# Fitting a nanobody to a charged helical surface

A surface that mixes greasy side chains with charged ones poses an awkward chemical problem. A binder has to cover the hydrocarbon, yet any charge it buries along the way loses its water and needs a new partner. The helices and loops of this site, on a CRM domain-containing protein from Nitrosomonas, present just such a mixture.

The target sequence: MLELDMALRRQLTASAHHLNPVVTIGKDGLAESIISELDRSLLKHELIKIKVLEGDRDQRTSLLEKICLSLNAAPIKQIGKILIIYRINPDKKNVETTALSISKSGFKPKRKPKPAQRMKKALPRK

The starting nanobody (VHH): EVQLVESGGGLVQPGGSLTLSCAASGFSISTYFMAWYRQAPGKKRELVAGVLSSGRTGYMDSVKGRFTISRDNAKNSVYLQMNSLRAEDTAVYYCAADDLSKLYIEYWGQGTLVTVSS

In silico complex, binder last:
Amino acid sequence: MLELDMALRRQLTASAHHLNPVVTIGKDGLAESIISELDRSLLKHELIKIKVLEGDRDQRTSLLEKICLSLNAAPIKQIGKILIIYRINPDKKNVETTALSISKSGFKPKRKPKPAQRMKKALPRK
Amino acid sequence: EVQLVESGGGLVQPGGSLTLSCAASGFSISTYFMAWYRQAPGKKRELVAGVLSSGRTGYMDSVKGRFTISRDNAKNSVYLQMNSLRAEDTAVYYCAADDLSKLYIEYWGQGTLVTVSS
């Protein structure tokens, strides 16, 4: 599970406000196809919303934990039936990356995420 | 018929190591998400580590870098290597099998006690 400091967590929460859910989880739960779709969505968008159609609050919290553990993602927030998760993709180029470009030389700074709603072709690399 | 049996718990000093084993019978773990949970006295049961049927592993922050989960589908078993143990790791450890198509854990073991004390 990815660890985040509080400043980054607050920034990601604010960025997620404008996102639409990219994955919906229904009666079939975390089938392998859903896990694969979530992994691809995290690689592409880094910050995503998930809508969960079934289960009570505690079941949705458990689901959030399983997703984040399985995909090495950070749980950002749970709002009703919405789960918000983040996973950095260090291979993804970021247009606001002056500090992150410096980090390629050995720093370990936090990445500044892009909202998923503004997805663009994030690569090419280099 | 269906069982998950944990073993390997015991008393260990801080900084020590233990290996927990979980042997499954009555079903094949090969398609299951296998996980270790733990419950300290007076606390809720918490997820510690998991391994997908694909072999992908994940860890809670409190144990990452210290614990390693592995599965052996041929032996129908799951293991938790616990290193650099701390007093806060003291708990009953449970093996769990989750086919992920449900919103609940399908099978639980009975638990094995790990005590970390100087």

Each step compares a variant with the running best, initially this nanobody. Every structure and outcome reflects a computer model's view of the interface rather than a laboratory measurement. Numbering runs sequentially along each chain, not by an antibody scheme, and all changes are to the binder, whose variable loops are CDR1, CDR2 and CDR3.

## 1. What happens when p.Gly50Trp + p.Gly58Leu adds bulk to CDR2?

The variant is a poorer predicted binder and is set aside. Both glycines lie just within reach of target Leu69, and with the large replacements the model finds no convincing placement for the nanobody. Crowding is a plausible cause, though either change could be responsible.

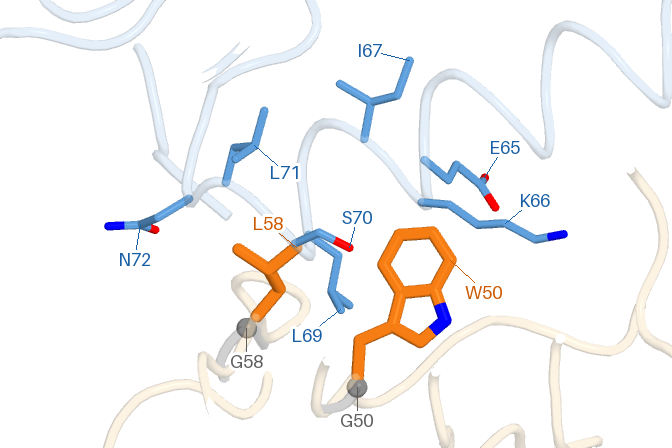
The p.Gly50Trp + p.Gly58Leu variant is laid onto the earlier pose near target Leu69 and Ser70, with old side chains gray, new ones orange and target residues blue. These views use one predicted model apiece and draw its polar contacts as dashes; only those that persist from model to model count as bonds in the text.

## 2. How does p.Phe33Trp + p.Ser101Asn fare?

The pair brings a large predicted gain and becomes the running best. In CDR1, Phe33 rests against target Leu69, whereas Trp33 lies against target Lys66 and hydrogen-bonds to target Ser70. Tryptophan suits this spot chemically, offering a broad face for lysine's hydrocarbon stem and a ring NH for serine's oxygen.

In CDR3, Asn101 only grazes the target loop around Asp28, much as serine does. Elsewhere, binder Arg56 picks up contacts with target Ser70 and Leu71, and binder Lys64 bonds to the backbone of target Met1. This step alone cannot divide the credit between the changes.

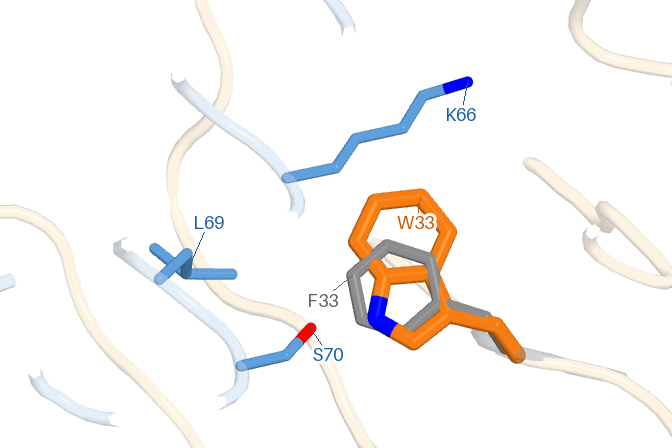
The p.Phe33Trp change is shown with target Lys66, Leu69 and Ser70.

## 3. What does p.Trp33Gln do in CDR1?

It causes a large predicted loss, so Trp33 stays. Tryptophan engages target Lys66 and Ser70, but the glutamine variant has no reliable modelled arrangement. Since glutamine can also donate a hydrogen bond, a donor alone appears insufficient here.

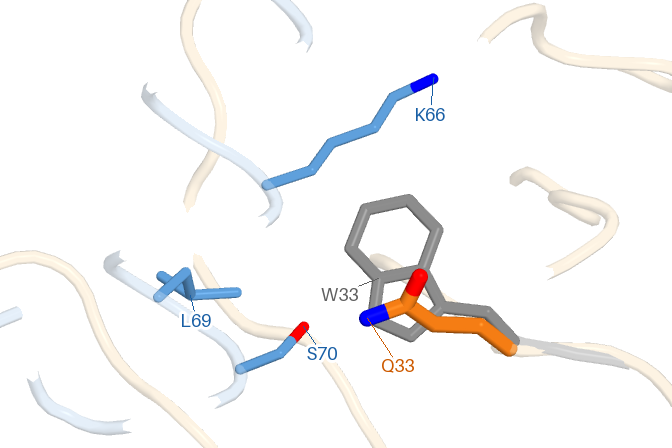
The p.Trp33Gln variant is laid onto the earlier pose beside target Lys66, Leu69 and Ser70.

## 4. What comes of removing a CDR3 hydroxyl with p.Tyr104Phe?

Predicted binding is essentially unchanged, and the running best stands. Tyrosine brushes target Lys66, while phenylalanine brushes both Lys66 and Gln59. The hydroxyl seems to contribute little in this design.

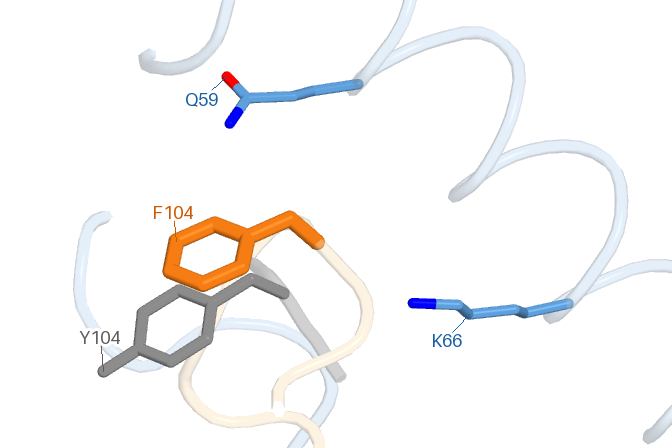
The p.Tyr104Phe change appears with target Gln59 and Lys66.

## 5. How does p.Trp33Phe + p.Asn101Gly compare?

This is a far poorer predicted binder, and neither change is kept. Trp33's contacts with target Lys66 and Ser70, and Asn101's light touch near target Asp28, give way to an uncertain placement. Phenylalanine lacks the ring NH, and glycine may loosen CDR3. The starting design does dock with Phe33, a reason for caution about blaming that residue alone.

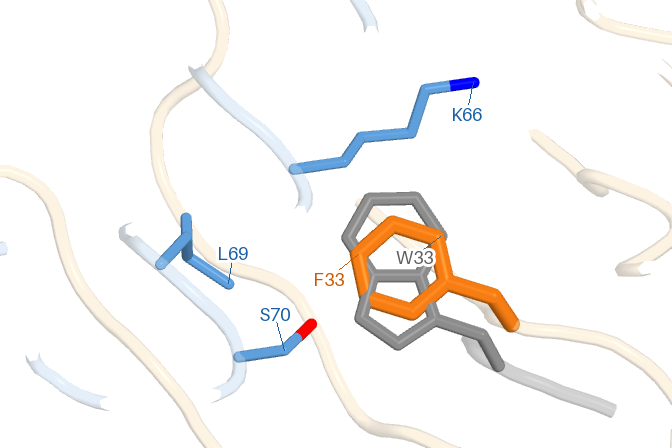
The p.Trp33Phe change is drawn with target Lys66, Leu69 and Ser70.

## 6. What follows when p.Arg56Ile removes a CDR2 charge?

A predicted loss follows, and arginine stays. Arg56 forms a salt bridge with target Asp39, bonds to the backbone of target Ser70 and leans on target Leu71. Isoleucine merely skims Ser70. Those interactions apparently outweigh any repulsion from the nearby target Arg87.

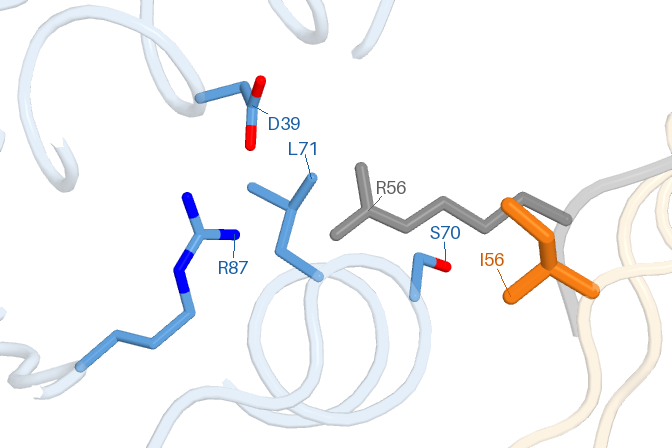
The p.Arg56Ile change is shown among target Asp39, Ser70, Leu71 and Arg87.

## 7. What is the effect of p.Gly58Glu in CDR2?

The predicted loss is large, so glycine remains. Gly58 sits at the edge of contact with target Leu69, and with glutamate the model cannot settle on a binding position. Both variants that give this position a side chain fare worse, which suggests that space is tight. Burying a charge could add to the cost.

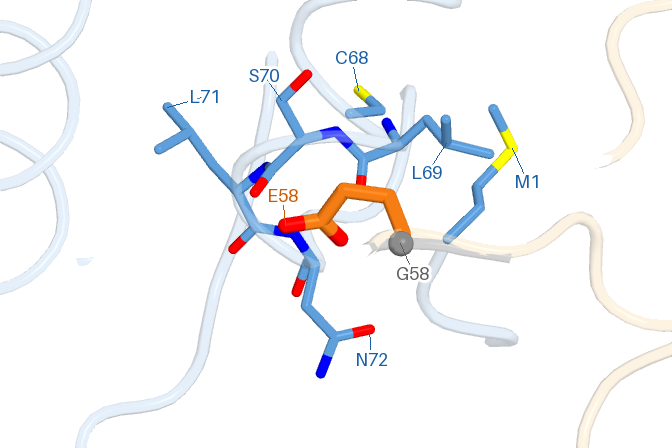
The p.Gly58Glu variant is laid onto the earlier pose near target Met1, Leu69 and Asn72.

## 8. Where does p.Lys102Leu + p.Ile105Val leave the design?

It comes out about level in predicted binding and is not adopted. In CDR3, Lys102 has no lasting target contact, while Leu102 grazes target Lys66, as does either residue at binder position 105. Binder Lys64 loses its hydrogen bond to target Met1 without evident cost.

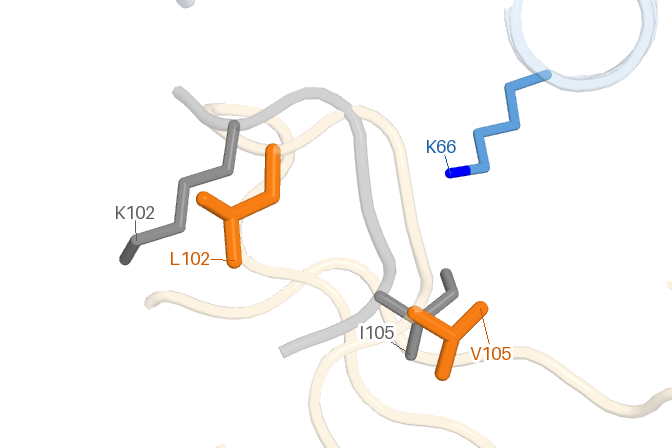
The p.Lys102Leu + p.Ile105Val changes appear beside target Lys66.

## 9. What happens when p.Leu52His puts a polar ring in CDR2?

The result is a poorer predicted binder, and leucine is retained. Leu52 nestles against target Ile35 and Ser70. Histidine keeps the Ile35 contact, meets target Glu32 and bonds to the backbone of target Leu30, but the nanobody shifts.

Binder Ser54 now engages Glu32, while binder Arg56 moves against Ile35 and gives up target Asp39, Ser70 and Leu71. The new contacts probably fail to repay what the arginine loses.

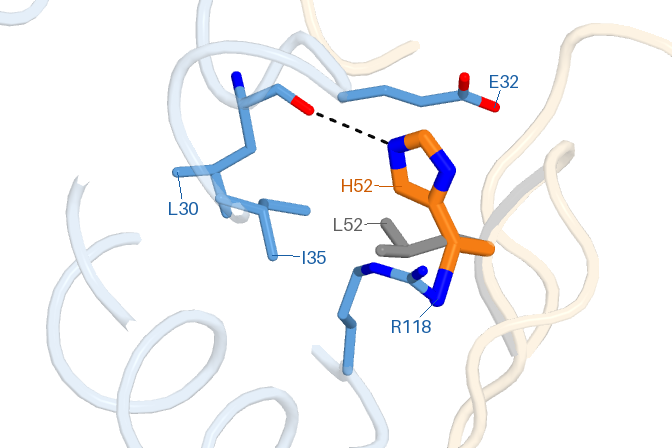
For p.Leu52His, the old binder is laid onto the new pose near target Leu30, Glu32 and Ile35.

## 10. How does CDR3 respond to p.Leu100Asn?

Predicted binding holds steady, and the running best is unchanged. Leu100 lies against target Leu30 and makes backbone-to-backbone hydrogen bonds with it and with target Ala31. Asparagine keeps only the Leu30 bond, and contacts elsewhere with target Leu71 and Met1 drop away. The surviving bond needs no particular side chain, which may explain the tolerance.

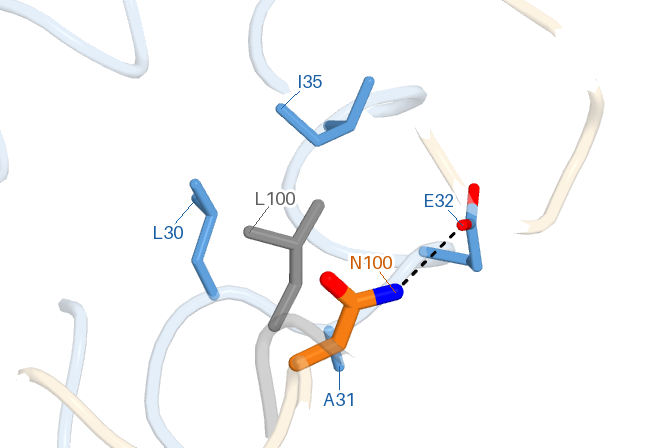
The p.Leu100Asn change is shown with target Leu30, Ala31, Glu32 and Ile35.

## 11. What does a neutral amide do in p.Arg56Gln?

It produces a predicted loss, leaving Arg56 in place. Glutamine preserves the hydrogen bond to the backbone of target Ser70, but neither the salt bridge to target Asp39 nor the packing against target Leu71. Together with step 6, this suggests that arginine's charge and reach matter.

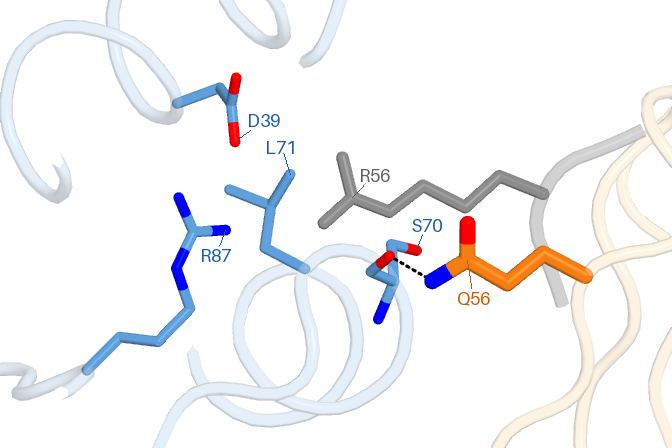
The p.Arg56Gln change is drawn among target Asp39, Ser70, Leu71 and Arg87.

## 12. How does the aromatic swap p.Trp33Tyr turn out?

Tyrosine makes a far poorer predicted binder and is dropped. It still lies against target Lys66 but lacks tryptophan's bond to target Ser70. Binder Arg56 also loses its Ser70 bond, and binder Met60 leaves target Leu69, although binder Leu47 gains contact with Lys66. Tryptophan's particular combination of size, shape and donor position seems hard to imitate.

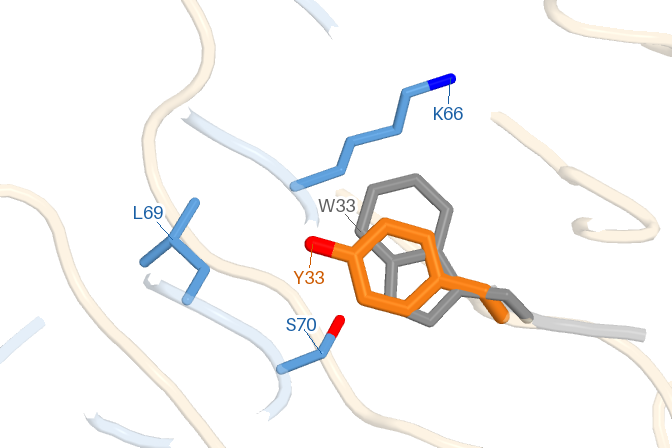
The p.Trp33Tyr change appears with target Lys66, Leu69 and Ser70.

## 13. What comes of moving a side-chain branch with p.Leu100Ile?

There is no clear predicted difference, so leucine stays. Like asparagine, isoleucine keeps the backbone bond to target Leu30 while losing the packing there and the bond to target Ala31. Contacts with target Leu71 and Met1 again lapse, and binder Tyr104 settles against target Gln59. Once more, the backbone looks more important than the side chain.

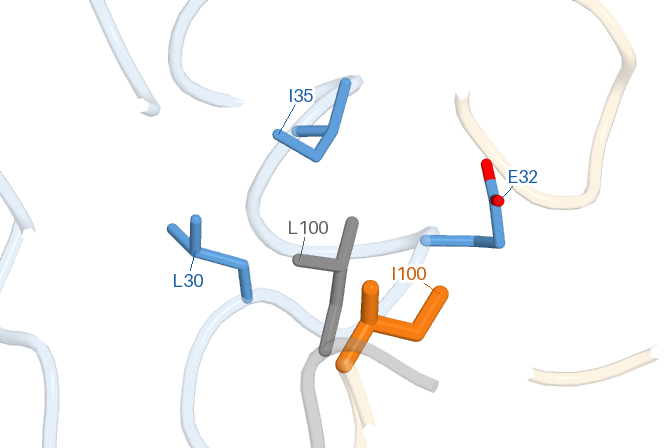
The p.Leu100Ile change is shown beside target Leu30, Glu32 and Ile35.

## 14. What happens when p.Leu103Lys adds a charge to CDR3?

The variant is a better predicted binder and becomes the running best. Leu103 rests against target Glu54, whereas lysine has no persistent partner, so direct contacts do not explain the gain. A water-loving, positive side chain may simply suit the neighborhood of an acid better than a greasy one.

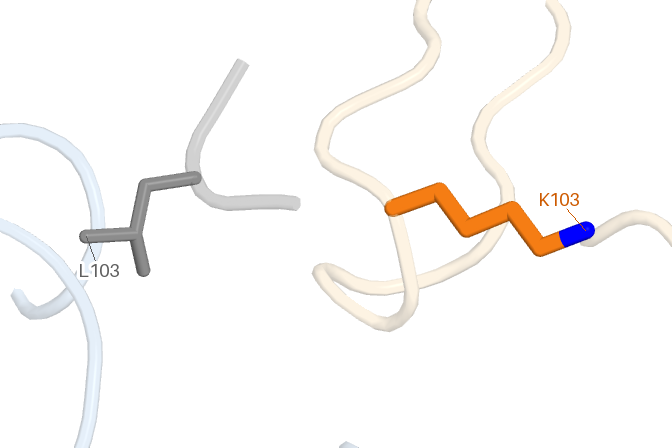
For p.Leu103Lys, the old binder is laid onto the new pose, with no target residue close enough to draw.

## 15. How does the more polar p.Ile105Thr compare?

It gives a predicted gain and is carried forward. Neither residue at this CDR3 position holds a steady contact with the target. Elsewhere, binder Leu100 gains packing against target Lys66, while binder Met60 leaves target Met1 and Leu69. The loop may be adjusting, but the contacts offer no clear cause.

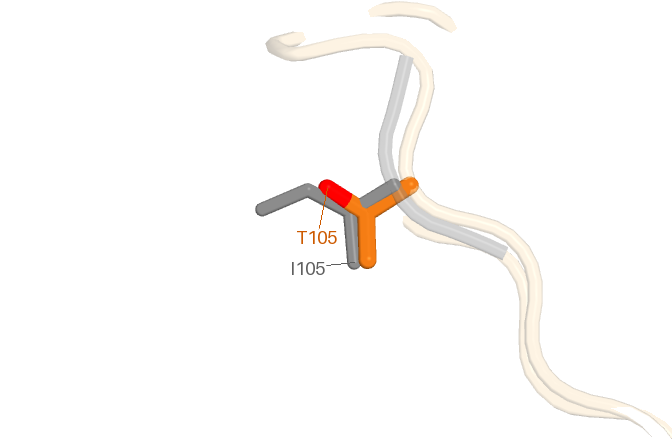
The p.Ile105Thr change is shown with no target residue near enough to draw.

## 16. What does p.Ser54Leu do in CDR2?

Predicted binding stays about the same, and serine is kept. Leucine turns a glancing touch on target Glu32 into fuller packing, while binder Arg56 loses its bond to the backbone of target Ser70. The effects may cancel, or both may be small.

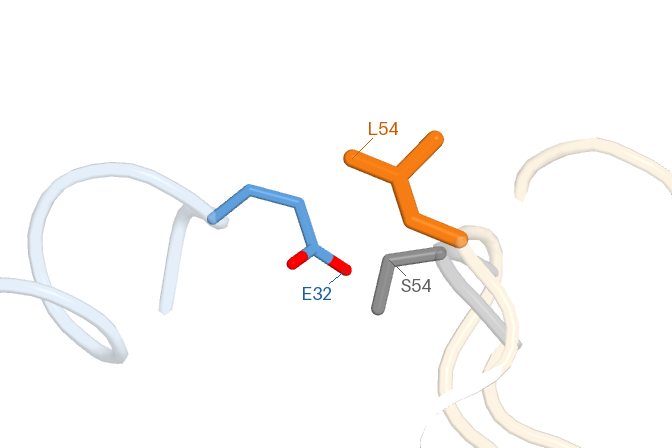
The p.Ser54Leu change appears next to target Glu32.

## 17. How does the CDR2 pair p.Ser53His + p.Tyr59Phe fare?

The outcome is a predicted loss, so the running best stands. Local contacts look alike: binder position 53 still grazes target Glu32, and position 59 keeps its backbone bond to target Met1. However, binder Leu52 and Arg56 lose contacts with target Ser70, and binder Leu100 parts from target Lys66. The cost may be indirect and cannot be assigned to either change alone.

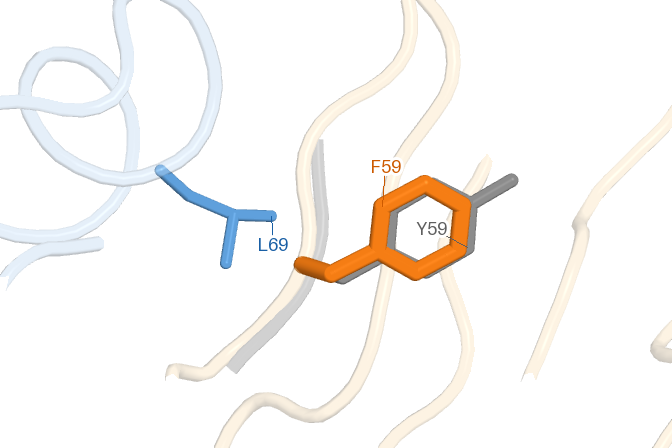
The p.Tyr59Phe change is drawn with target Leu69.

## What this target wants from a binder

The overall best comes from step 15 and carries p.Phe33Trp + p.Ser101Asn + p.Leu103Lys + p.Ile105Thr. It is a far better predicted binder than the start, with a confidently modelled interface.

Its sequence: EVQLVESGGGLVQPGGSLTLSCAASGFSISTYWMAWYRQAPGKKRELVAGVLSSGRTGYMDSVKGRFTISRDNAKNSVYLQMNSLRAEDTAVYYCAADDLNKKYTEYWGQGTLVTVSS

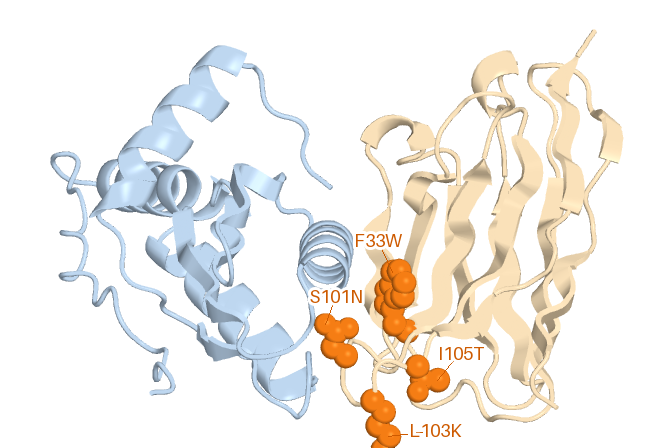
The whole final complex shows the target in pale blue and the binder in pale orange, with side chains that differ from the start as orange spheres.

The predictions favor tryptophan at binder position 33, lying against target Lys66. Its hydrogen bond to target Ser70 is absent from the final model, so the ring's fit may matter as much as its NH. They also favor arginine at binder position 56, reaching target Asp39, Ser70 and Leu71, and a hydrophobic leucine at 52 against target Ile35 and Ser70.

Target Lys66 is a hub of the final model: binder Asp98 and Glu106 pair with its charge, while binder Leu47 and Leu100 join Trp33 in packing around it. Binder Tyr59 and Leu100 hold target Met1 and Leu30 through backbone bonds, with some freedom of side chain at position 100. Binder Lys64 bonds to target Asn72, and binder Tyr104 to the backbone of target Gly55. Away from steady contact, the predictions prefer polar residues, lysine at binder position 103 and threonine at 105.

They disfavor replacing binder Trp33 or Arg56, putting histidine at 52, and adding bulk or charge at Gly58, whether alone or alongside a larger residue at 50. Extra contacts bring no predicted gain here when they come at the expense of Arg56's hold on the target.